# Design review: a minibinder for an Rrf2 family regulator

A tryptophan, the only one in the target's sequence, sits on a helix that also offers a binder methionine, leucine and tyrosine side chains. The target is an Rrf2 family transcriptional regulator from a Gammaproteobacteria bacterium. Every structure and binding effect described here is computed, not measured.

Target sequence: MKLSTKARYAITAMMELALNENKKPVTLADISEYQKISLSYLEQLFAKLRAKGLVRGVRGPGGGYHLAKPASELDVASIVAAINDEISKHDATTVTEQGSEKEVLDTMWGILSKKMYKYLEGISLRELVDEYNSSASSEPSSPLESHGTHLSSF

Starting binder, 89 residues: DSESKKRFKKKLKFLRDLLDEFAEFTDDDEIVDKLIVYIEILEISSPIDNKKIVEMAEELIEYFLFILIEFLFSLIRKKDDDDDDDDDN

Modelled complex:
Amino acid sequence: MKLSTKARYAITAMMELALNENKKPVTLADISEYQKISLSYLEQLFAKLRAKGLVRGVRGPGGGYHLAKPASELDVASIVAAINDEISKHDATTVTEQGSEKEVLDTMWGILSKKMYKYLEGISLRELVDEYNSSASSEPSSPLESHGTHLSSF
Amino acid sequence: DSESKKRFKKKLKFLRDLLDEFAEFTDDDEIVDKLIVYIEILEISSPIDNKKIVEMAEELIEYFLFILIEFLFSLIRKKDDDDDDDDDN
Repeated sequence: MKLSTKARYAITAMMELALNENKKPVTLADISEYQKISLSYLEQLFAKLRAKGLVRGVRGPGGGYHLAKPASELDVASIVAAINDEISKHDATTVTEQGSEKEVLDTMWGILSKKMYKYLEGISLRELVDEYNSSASSEPSSPLESHGTHLSSF
Repeated sequence: DSESKKRFKKKLKFLRDLLDEFAEFTDDDEIVDKLIVYIEILEISSPIDNKKIVEMAEELIEYFLFILIEFLFSLIRKKDDDDDDDDDN
């Protein structure tokens, strides 16, 4: 699984929690059905998100998850960092070739990573959800498609 | 502001097309995977209609494009040197 898929799934799963912030908890089965992500993959994602304090489990019949903080206080950078090794960390590790052009490119990658991190820090989960709600009238989320997620995950 | 969003999405499509060409020069590179993550996250946030956020996104895309082009030239120069020179002795 590529890192880009993991980050995308984590962001969309967190958006589902934010859509239901003042409602009942969202189960992983619900997210699996809505976003077409396997249940076992969501369990791995949410283990990481919970370890980083971004979500909390809810006890009781049905279970589920809530955001651990208000959606307006959760930035996209925190979600990505929890899943994909912080973006700023990616600028430090690759030494494969000798040469001054490689060193310049490594420095430029570091600057890109800093700019990307600063961009994502400026975006709250609330802002993503508000824009998603504005466009949802043309693409309704529907639990229409049931596929044997439980059967196919084995 | 809809004009800015259209310009942003057009630049993002161009960046994605350029990444496809870049990936053919450097298969199985962690850098390609990182660039894919950056582009997909920019795509997820593209509906946001906040002027400050769009301006930051445009600046980020311009810098991203600059890096990608410089890296692509670097890879092309390596291939030409290997093919034309006497193996750099």

The tryptophan is target Trp109. The binder's helices 2 and 3 lie along the stretch from target Leu105 to Tyr119, and the loop between them reaches target Ile123, Leu128 and Glu131. Each round makes substitutions in the parent sequence, the best binder up to that point, and is compared with it.

## Helix 3 along the tryptophan's helix

Round 1 introduces Leu60Val/Ile67Val/Glu70Ala/Phe71Leu, and computed binding goes up. All four side chains shrink. Val60 keeps leucine's contacts with target Lys115, Met116 and Tyr119, and Ala70 stays against target Met108, now without a charge. Val67 and Leu71 let go of target Trp109, which binder Lys34 picks up. Smaller residues may let the helices settle together, though no single substitution can be credited. This variant becomes the parent sequence.

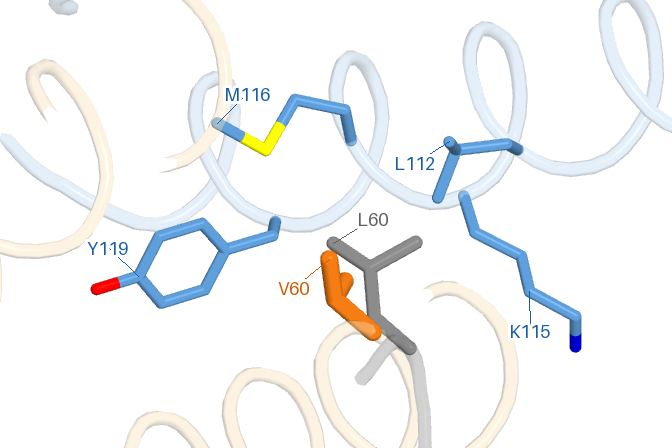
Leu60Val beside target Leu112, Lys115, Met116 and Tyr119, with the old side chain gray, the new one orange and the target's residues blue. The close-ups each come from a single predicted structure, whose polar contacts are dashed; a bond that most other predictions lack is treated as absent in the text.

## Helix 2, the loop and their neighbors

Round 2, Ile41Ala/Asn50Phe, is predicted to weaken binding greatly, and the variant has no reliable placement on the target. In the parent sequence, Ile41 on helix 2 sits among target Leu3, Ile11, Met116 and Leu120, while loop residue Asn50 only grazes target Glu127. Alanine probably leaves that hydrophobic pocket underfilled, although the new phenylalanine may contribute. Neither substitution is kept.

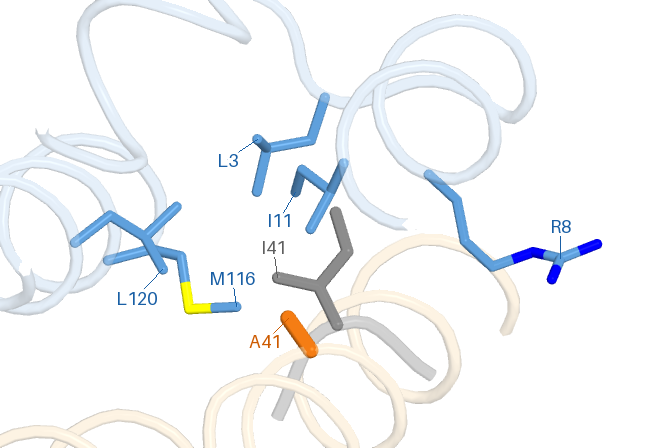
Ile41Ala, laid onto the earlier design's pose, with target Leu3, Arg8, Ile11, Met116 and Leu120.

With Val37Ile/Ile41Phe/Leu42Gln/Asp49His in round 3, computed binding goes down sharply, again without a trustworthy pose. Phenylalanine may crowd the pocket, and glutamine puts a polar group where Leu42 lay against target Met116 and Tyr119. Val37's packing on target Leu3 and Ser4 and Asp49's backbone hydrogen bond to target Glu131 are also at stake. The causes cannot be separated, and the parent sequence stands.

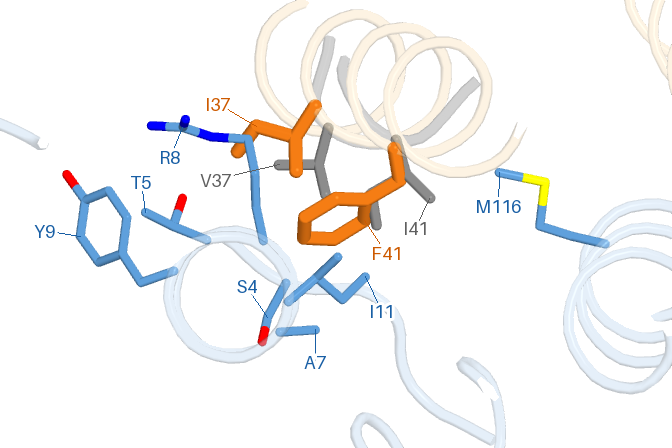
Ile41Phe and Val37Ile, laid onto the earlier design's pose, near target Ser4, Ala7, Arg8, Ile11 and Met116.

Round 4 brings Ile44Tyr/Ser45Arg/Ile53Val/Glu59Asp, a set predicted to be very harmful. The model cannot place this variant with confidence, so only the old contacts offer clues. Ile44 rests on target Arg8, and Ser45 hydrogen-bonds to target Tyr119, so much larger residues may not fit there. Valine also shortens Ile53, which meets target Tyr119 and Ile123, while Glu59 hardly reaches the target. The set is dropped.

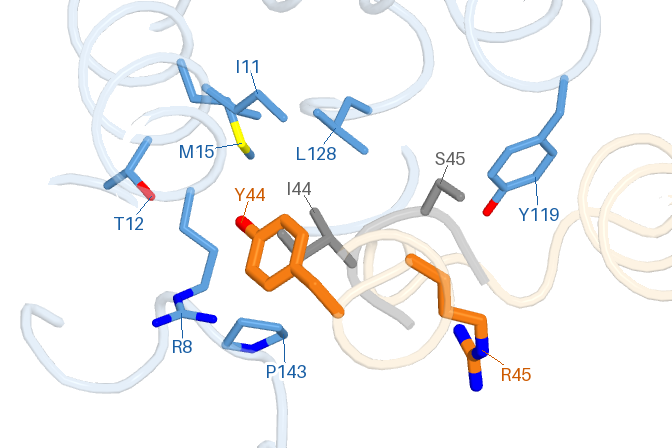
Ser45Arg and Ile44Tyr with target Arg8, Ile11, Met15, Tyr119 and Leu128.

In round 5, Ile31Leu/Ile41Leu is predicted to strengthen binding. Leu31 lies against target Trp109, which isoleucine only brushed. Leu41 keeps target Met116 and Leu120 but trades Leu3 and Ile11 for Val80. Both substitutions preserve size and hydrophobicity while moving the branch point outward, so better shape matching at either site is a plausible cause. Both enter the parent sequence.

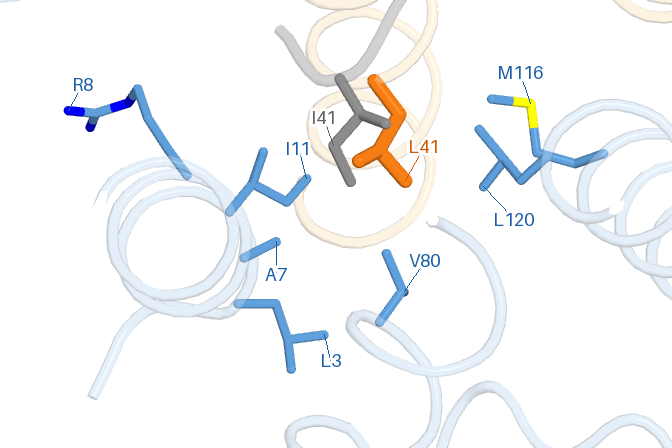
Ile41Leu among target Leu3, Ile11, Val80, Met116 and Leu120.

The round 6 variant, Val37Leu/Met56Ser, is predicted to bind more tightly. Leu37 covers target Leu3 and Ser4 as valine did, and binder Asp33 gains contact with Leu3. On helix 3, serine gives up methionine's packing on target Lys118 and only skims Tyr119. The longer leucine may fit the target's N-terminal end more snugly, but the contacts do not settle the cause. The pair is carried forward.

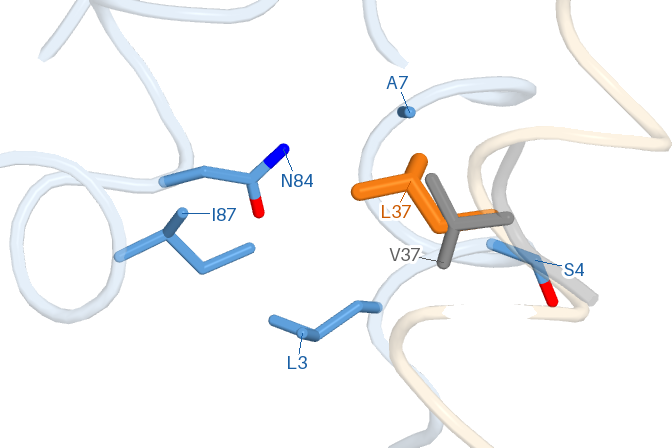
Val37Leu near target Leu3, Ser4, Ala7, Asn84 and Ile87.

Round 7, Asp33Trp/Ile36Ala/Ser45Phe/Ile48Asn, is predicted to be harmful. Phe45 reaches target Ala7, Ile11, Val76, Val80 and Leu120, with a backbone hydrogen bond to Tyr119. However, Asn48 abandons isoleucine's packing on target Ile123 and Leu128, Trp33 moves from target Leu3 to Glu86, and Ala36 has no lasting contact. Binder Leu31 also loses target Trp109, and binder Ile44 and Pro47 lose Tyr132. The new burial apparently does not offset these losses, and the variant is set aside.

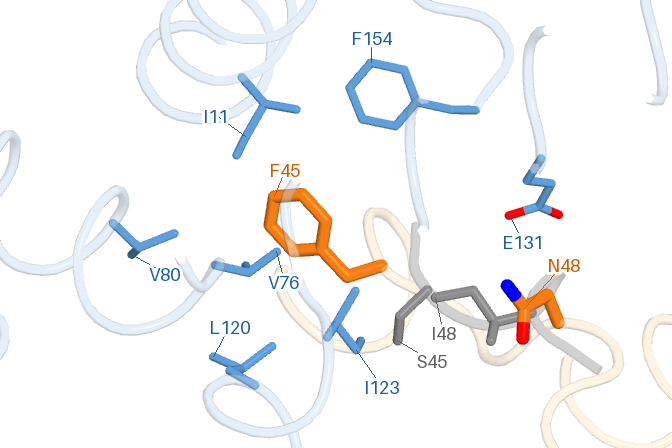
Ser45Phe and Ile48Asn with target Ile11, Val76, Val80, Leu120, Ile123 and Glu131.

## The face from target Met108 to Tyr119

Round 8 makes Leu31Ala/Val60Ala, and computed binding goes down. Ala31 still touches target Trp109, but Ala60 no longer packs against target Lys115, Met116 and Tyr119 as valine did. Binder Tyr38 loses Trp109 and binder Leu41 loses Met116, despite some gains elsewhere. Position 60 seems to tolerate trimming to valine, while alanine may leave a gap. The parent sequence is unchanged.

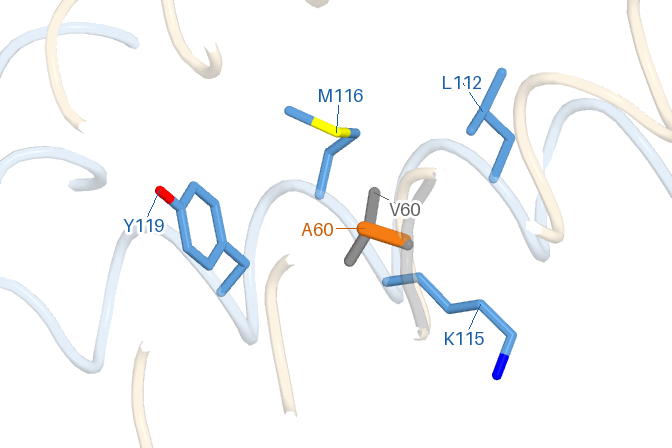
Val60Ala facing target Leu112, Lys115, Met116 and Tyr119.

Val67Met/Ser74Asp, in round 9, is predicted to be harmless, with no clear benefit. Met67 adds target Trp109 to valine's contacts with Met108 and Leu112. Asp74 loses serine's hydrogen bond to target Glu101, as might be expected between two acids, while binder Lys78 forms a salt bridge there. Gains and losses may cancel, and the pair is not adopted.

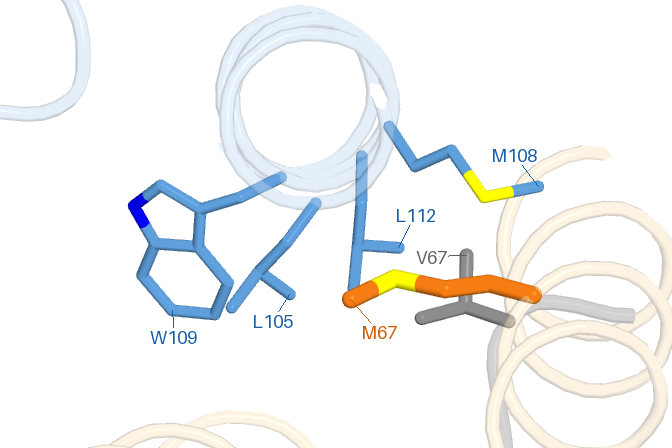
Val67Met beside target Leu105, Met108, Trp109 and Leu112.

Round 10's Leu42Ala/Phe66Met variant is predicted to bind more weakly. Ala42 loses target Tyr119 and scarcely reaches Met116, which neighboring binder Leu41 loses too. Met66 makes only glancing contact with target Met108, where phenylalanine lay against it. Thinner hydrophobic packing is the likely cost, and both substitutions are discarded.

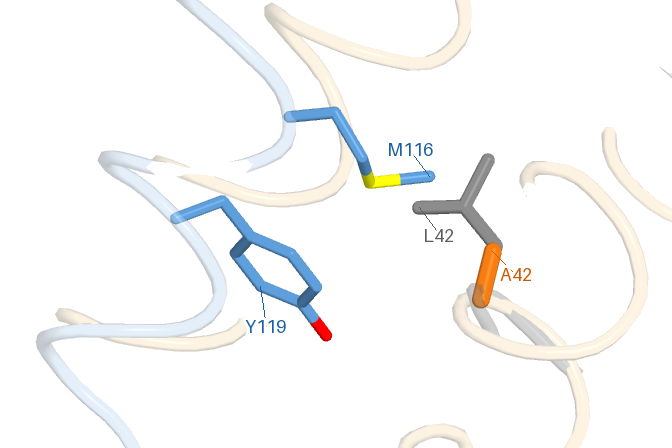
Leu42Ala opposite target Met116 and Tyr119.

In round 11, Glu43Phe/Phe66Tyr is predicted to weaken binding. Position 43 only grazes target Tyr132 before and after, and Tyr66 keeps phenylalanine's contact with target Met108. Binder Asp33 slips off target Leu3, but the contacts explain little. Replacing a charge with a ring that finds almost nothing to cover may be unfavorable. The parent sequence stays.

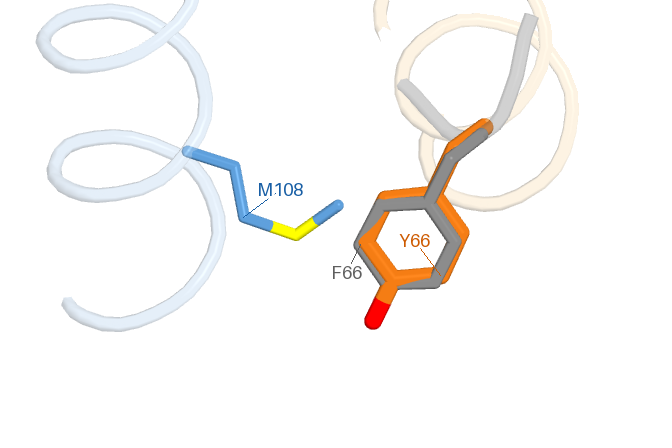
Phe66Tyr next to target Met108.

## The hydrophobic pocket and the interface edges

Round 12 tries Leu41Tyr/Ile53Leu, and computed binding goes down steeply. Tyr41 retains leucine's partners and adds target Leu3, Ala7 and Ile87. Yet binder Asp33 and Leu37 lose Leu3, and binder Glu40 loses target Ser4, suggesting that the ring pushes helix 2 aside. Leu53 also leaves target Tyr119 for Gly122 while keeping Ile123, so it may share the blame. Neither is retained.

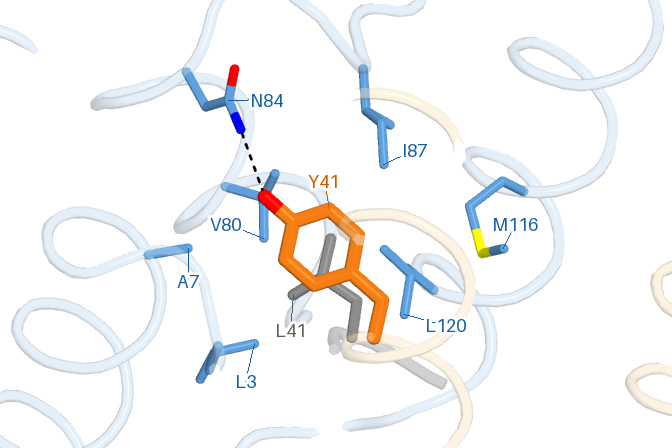
Leu41Tyr among target Leu3, Ala7, Val80, Ile87, Met116 and Leu120.

Leu35Met/Asp49Lys, in round 13, is predicted to be helpful. Met35 rests on target Trp109 as leucine did, Lys49 stays at the fringe of target Glu131, and binder Ala70 loses target Met108. These contacts do not account for the gain. Flexible methionine may suit the indole ring, or a positive charge may suit the nearby glutamate. This becomes the new parent sequence.

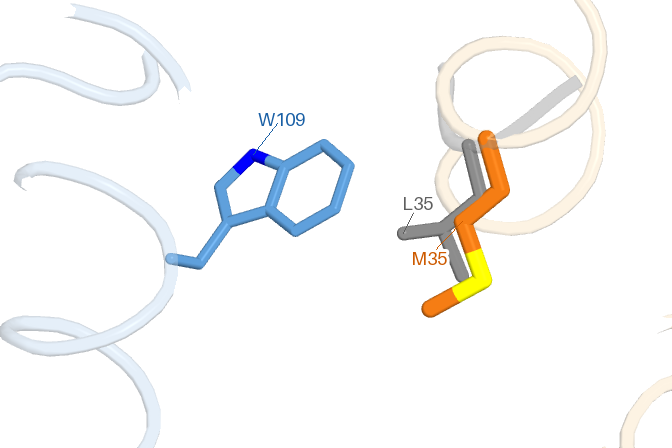
Leu35Met against target Trp109.

Round 14, Ile36Glu/Ile48Leu, leaves computed binding about the same. Glu36 forms a salt bridge with target Lys2, where isoleucine only brushed Ser4, and binder Asp33 gains a hydrogen bond to the backbone of target Leu3. Leu48 keeps target Ile123, Leu128 and Glu131 and adds Glu127. The new polar contacts may barely repay the cost of displacing water. The parent sequence is kept.

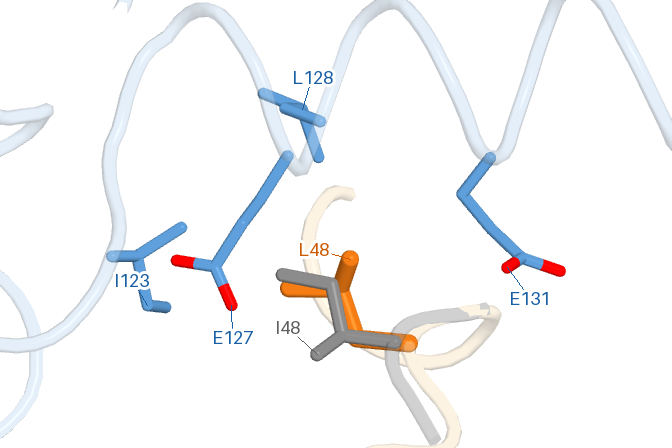
Ile48Leu with target Ile123, Glu127, Leu128 and Glu131.

For Leu42Met/Phe66Gln in round 15, predicted binding is essentially unchanged. Met42 holds target Met116 but loses Tyr119. Gln66 largely leaves target Met108, which binder Ala70 touches again. A ring at position 66 thus looks dispensable, which points toward Leu42Ala as the costlier substitution in round 10, without proving it. The pair is not carried forward.

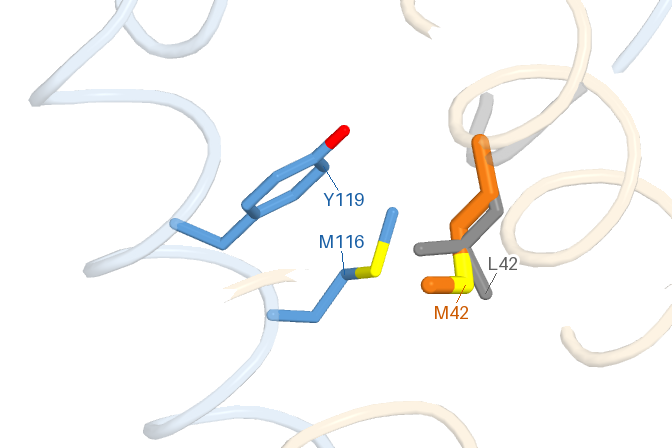
Leu42Met opposite target Met116 and Tyr119.

Round 16's Phe64Leu/Leu71Gln is predicted to be neutral. Leu64 still meets target Leu112, and Gln71 still meets target Leu105. Elsewhere, binder Ala70 gains target Met108 and binder Ile44 loses Leu128. Position 64 apparently needs no ring, and glutamine's methylene groups may suffice at 71. The parent sequence remains.

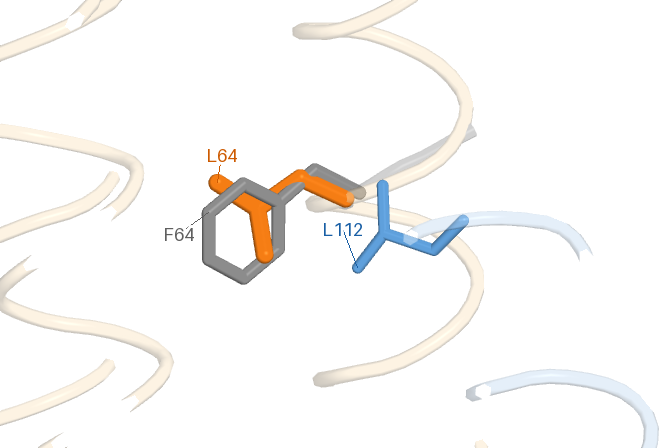
Phe64Leu beside target Leu112.

In round 17, Glu43Asp/Ile53Lys makes little difference to computed binding. Asp43 is as marginal to target Tyr132 as glutamate was. Lys53 exchanges isoleucine's packing on target Tyr119 and Ile123 for a salt bridge with Glu127 and a hydrogen bond to the Gly122 backbone. The trade appears even, and neither substitution is taken up.

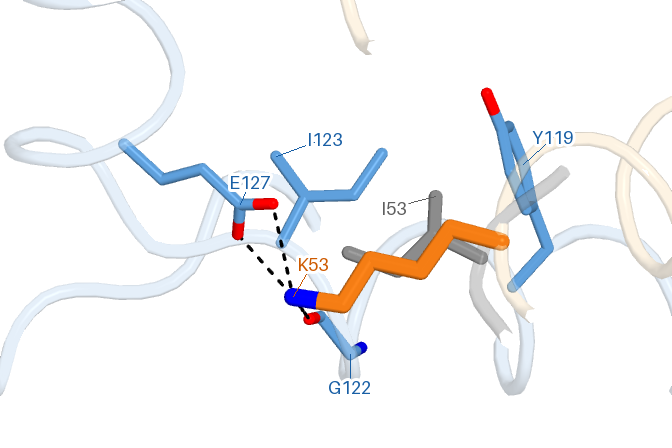
Ile53Lys near target Tyr119, Gly122, Ile123 and Glu127.

## The whole interface

The best design is the round 13 variant, which combines the substitutions of rounds 1, 5, 6 and 13. It is predicted to bind far more tightly than the starting binder, with a confidently modelled interface.

Final binder: DSESKKRFKKKLKFLRDLLDEFAEFTDDDELVDKMILYIELLEISSPIKNKKIVESAEEVIEYFLFVLIALLFSLIRKKDDDDDDDDDN

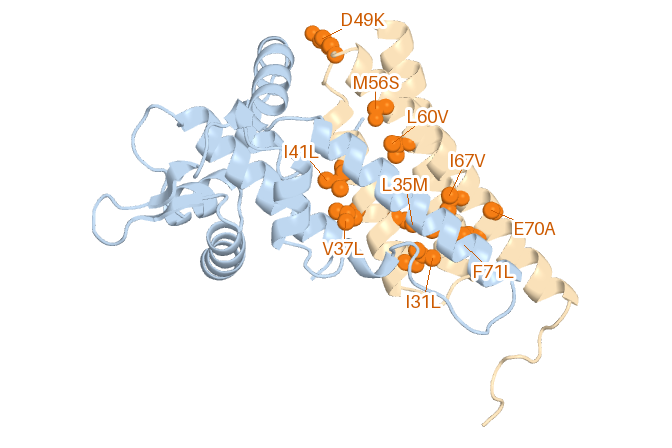
The final complex, with the target pale blue, the binder pale orange and the side chains that differ from the start shown as orange spheres.

The predictions favor medium-sized hydrophobic side chains at the center, although every substitution was assessed alongside others. Binder position 41 suits leucine against target Val80, Met116 and Leu120. Position 42 suits leucine or methionine on Met116, and position 60 suits valine by Lys115 and Tyr119. Binder Leu31, Lys34, Met35 and Tyr38 surround target Trp109, with Tyr38 also hydrogen-bonding to target Ser113. Binder Leu37 covers target Leu3 and Ser4.

Toward the loop, the favored designs keep a small serine at 45, hydrogen-bonded to target Tyr119, and isoleucine or leucine at 48 against target Ile123 and Leu128. Binder positions 53, 64, 66, 67 and 71 allow some latitude, and added salt bridges at the edges bring no clear predicted gain.

The predictions disfavor variants with alanine at binder positions 41, 42 or 60, an aromatic ring at 41 or 43, bulky residues at 44 or 45, or asparagine at 48. This target appears to want side chains that fill its hydrophobic surface without displacing their neighbors.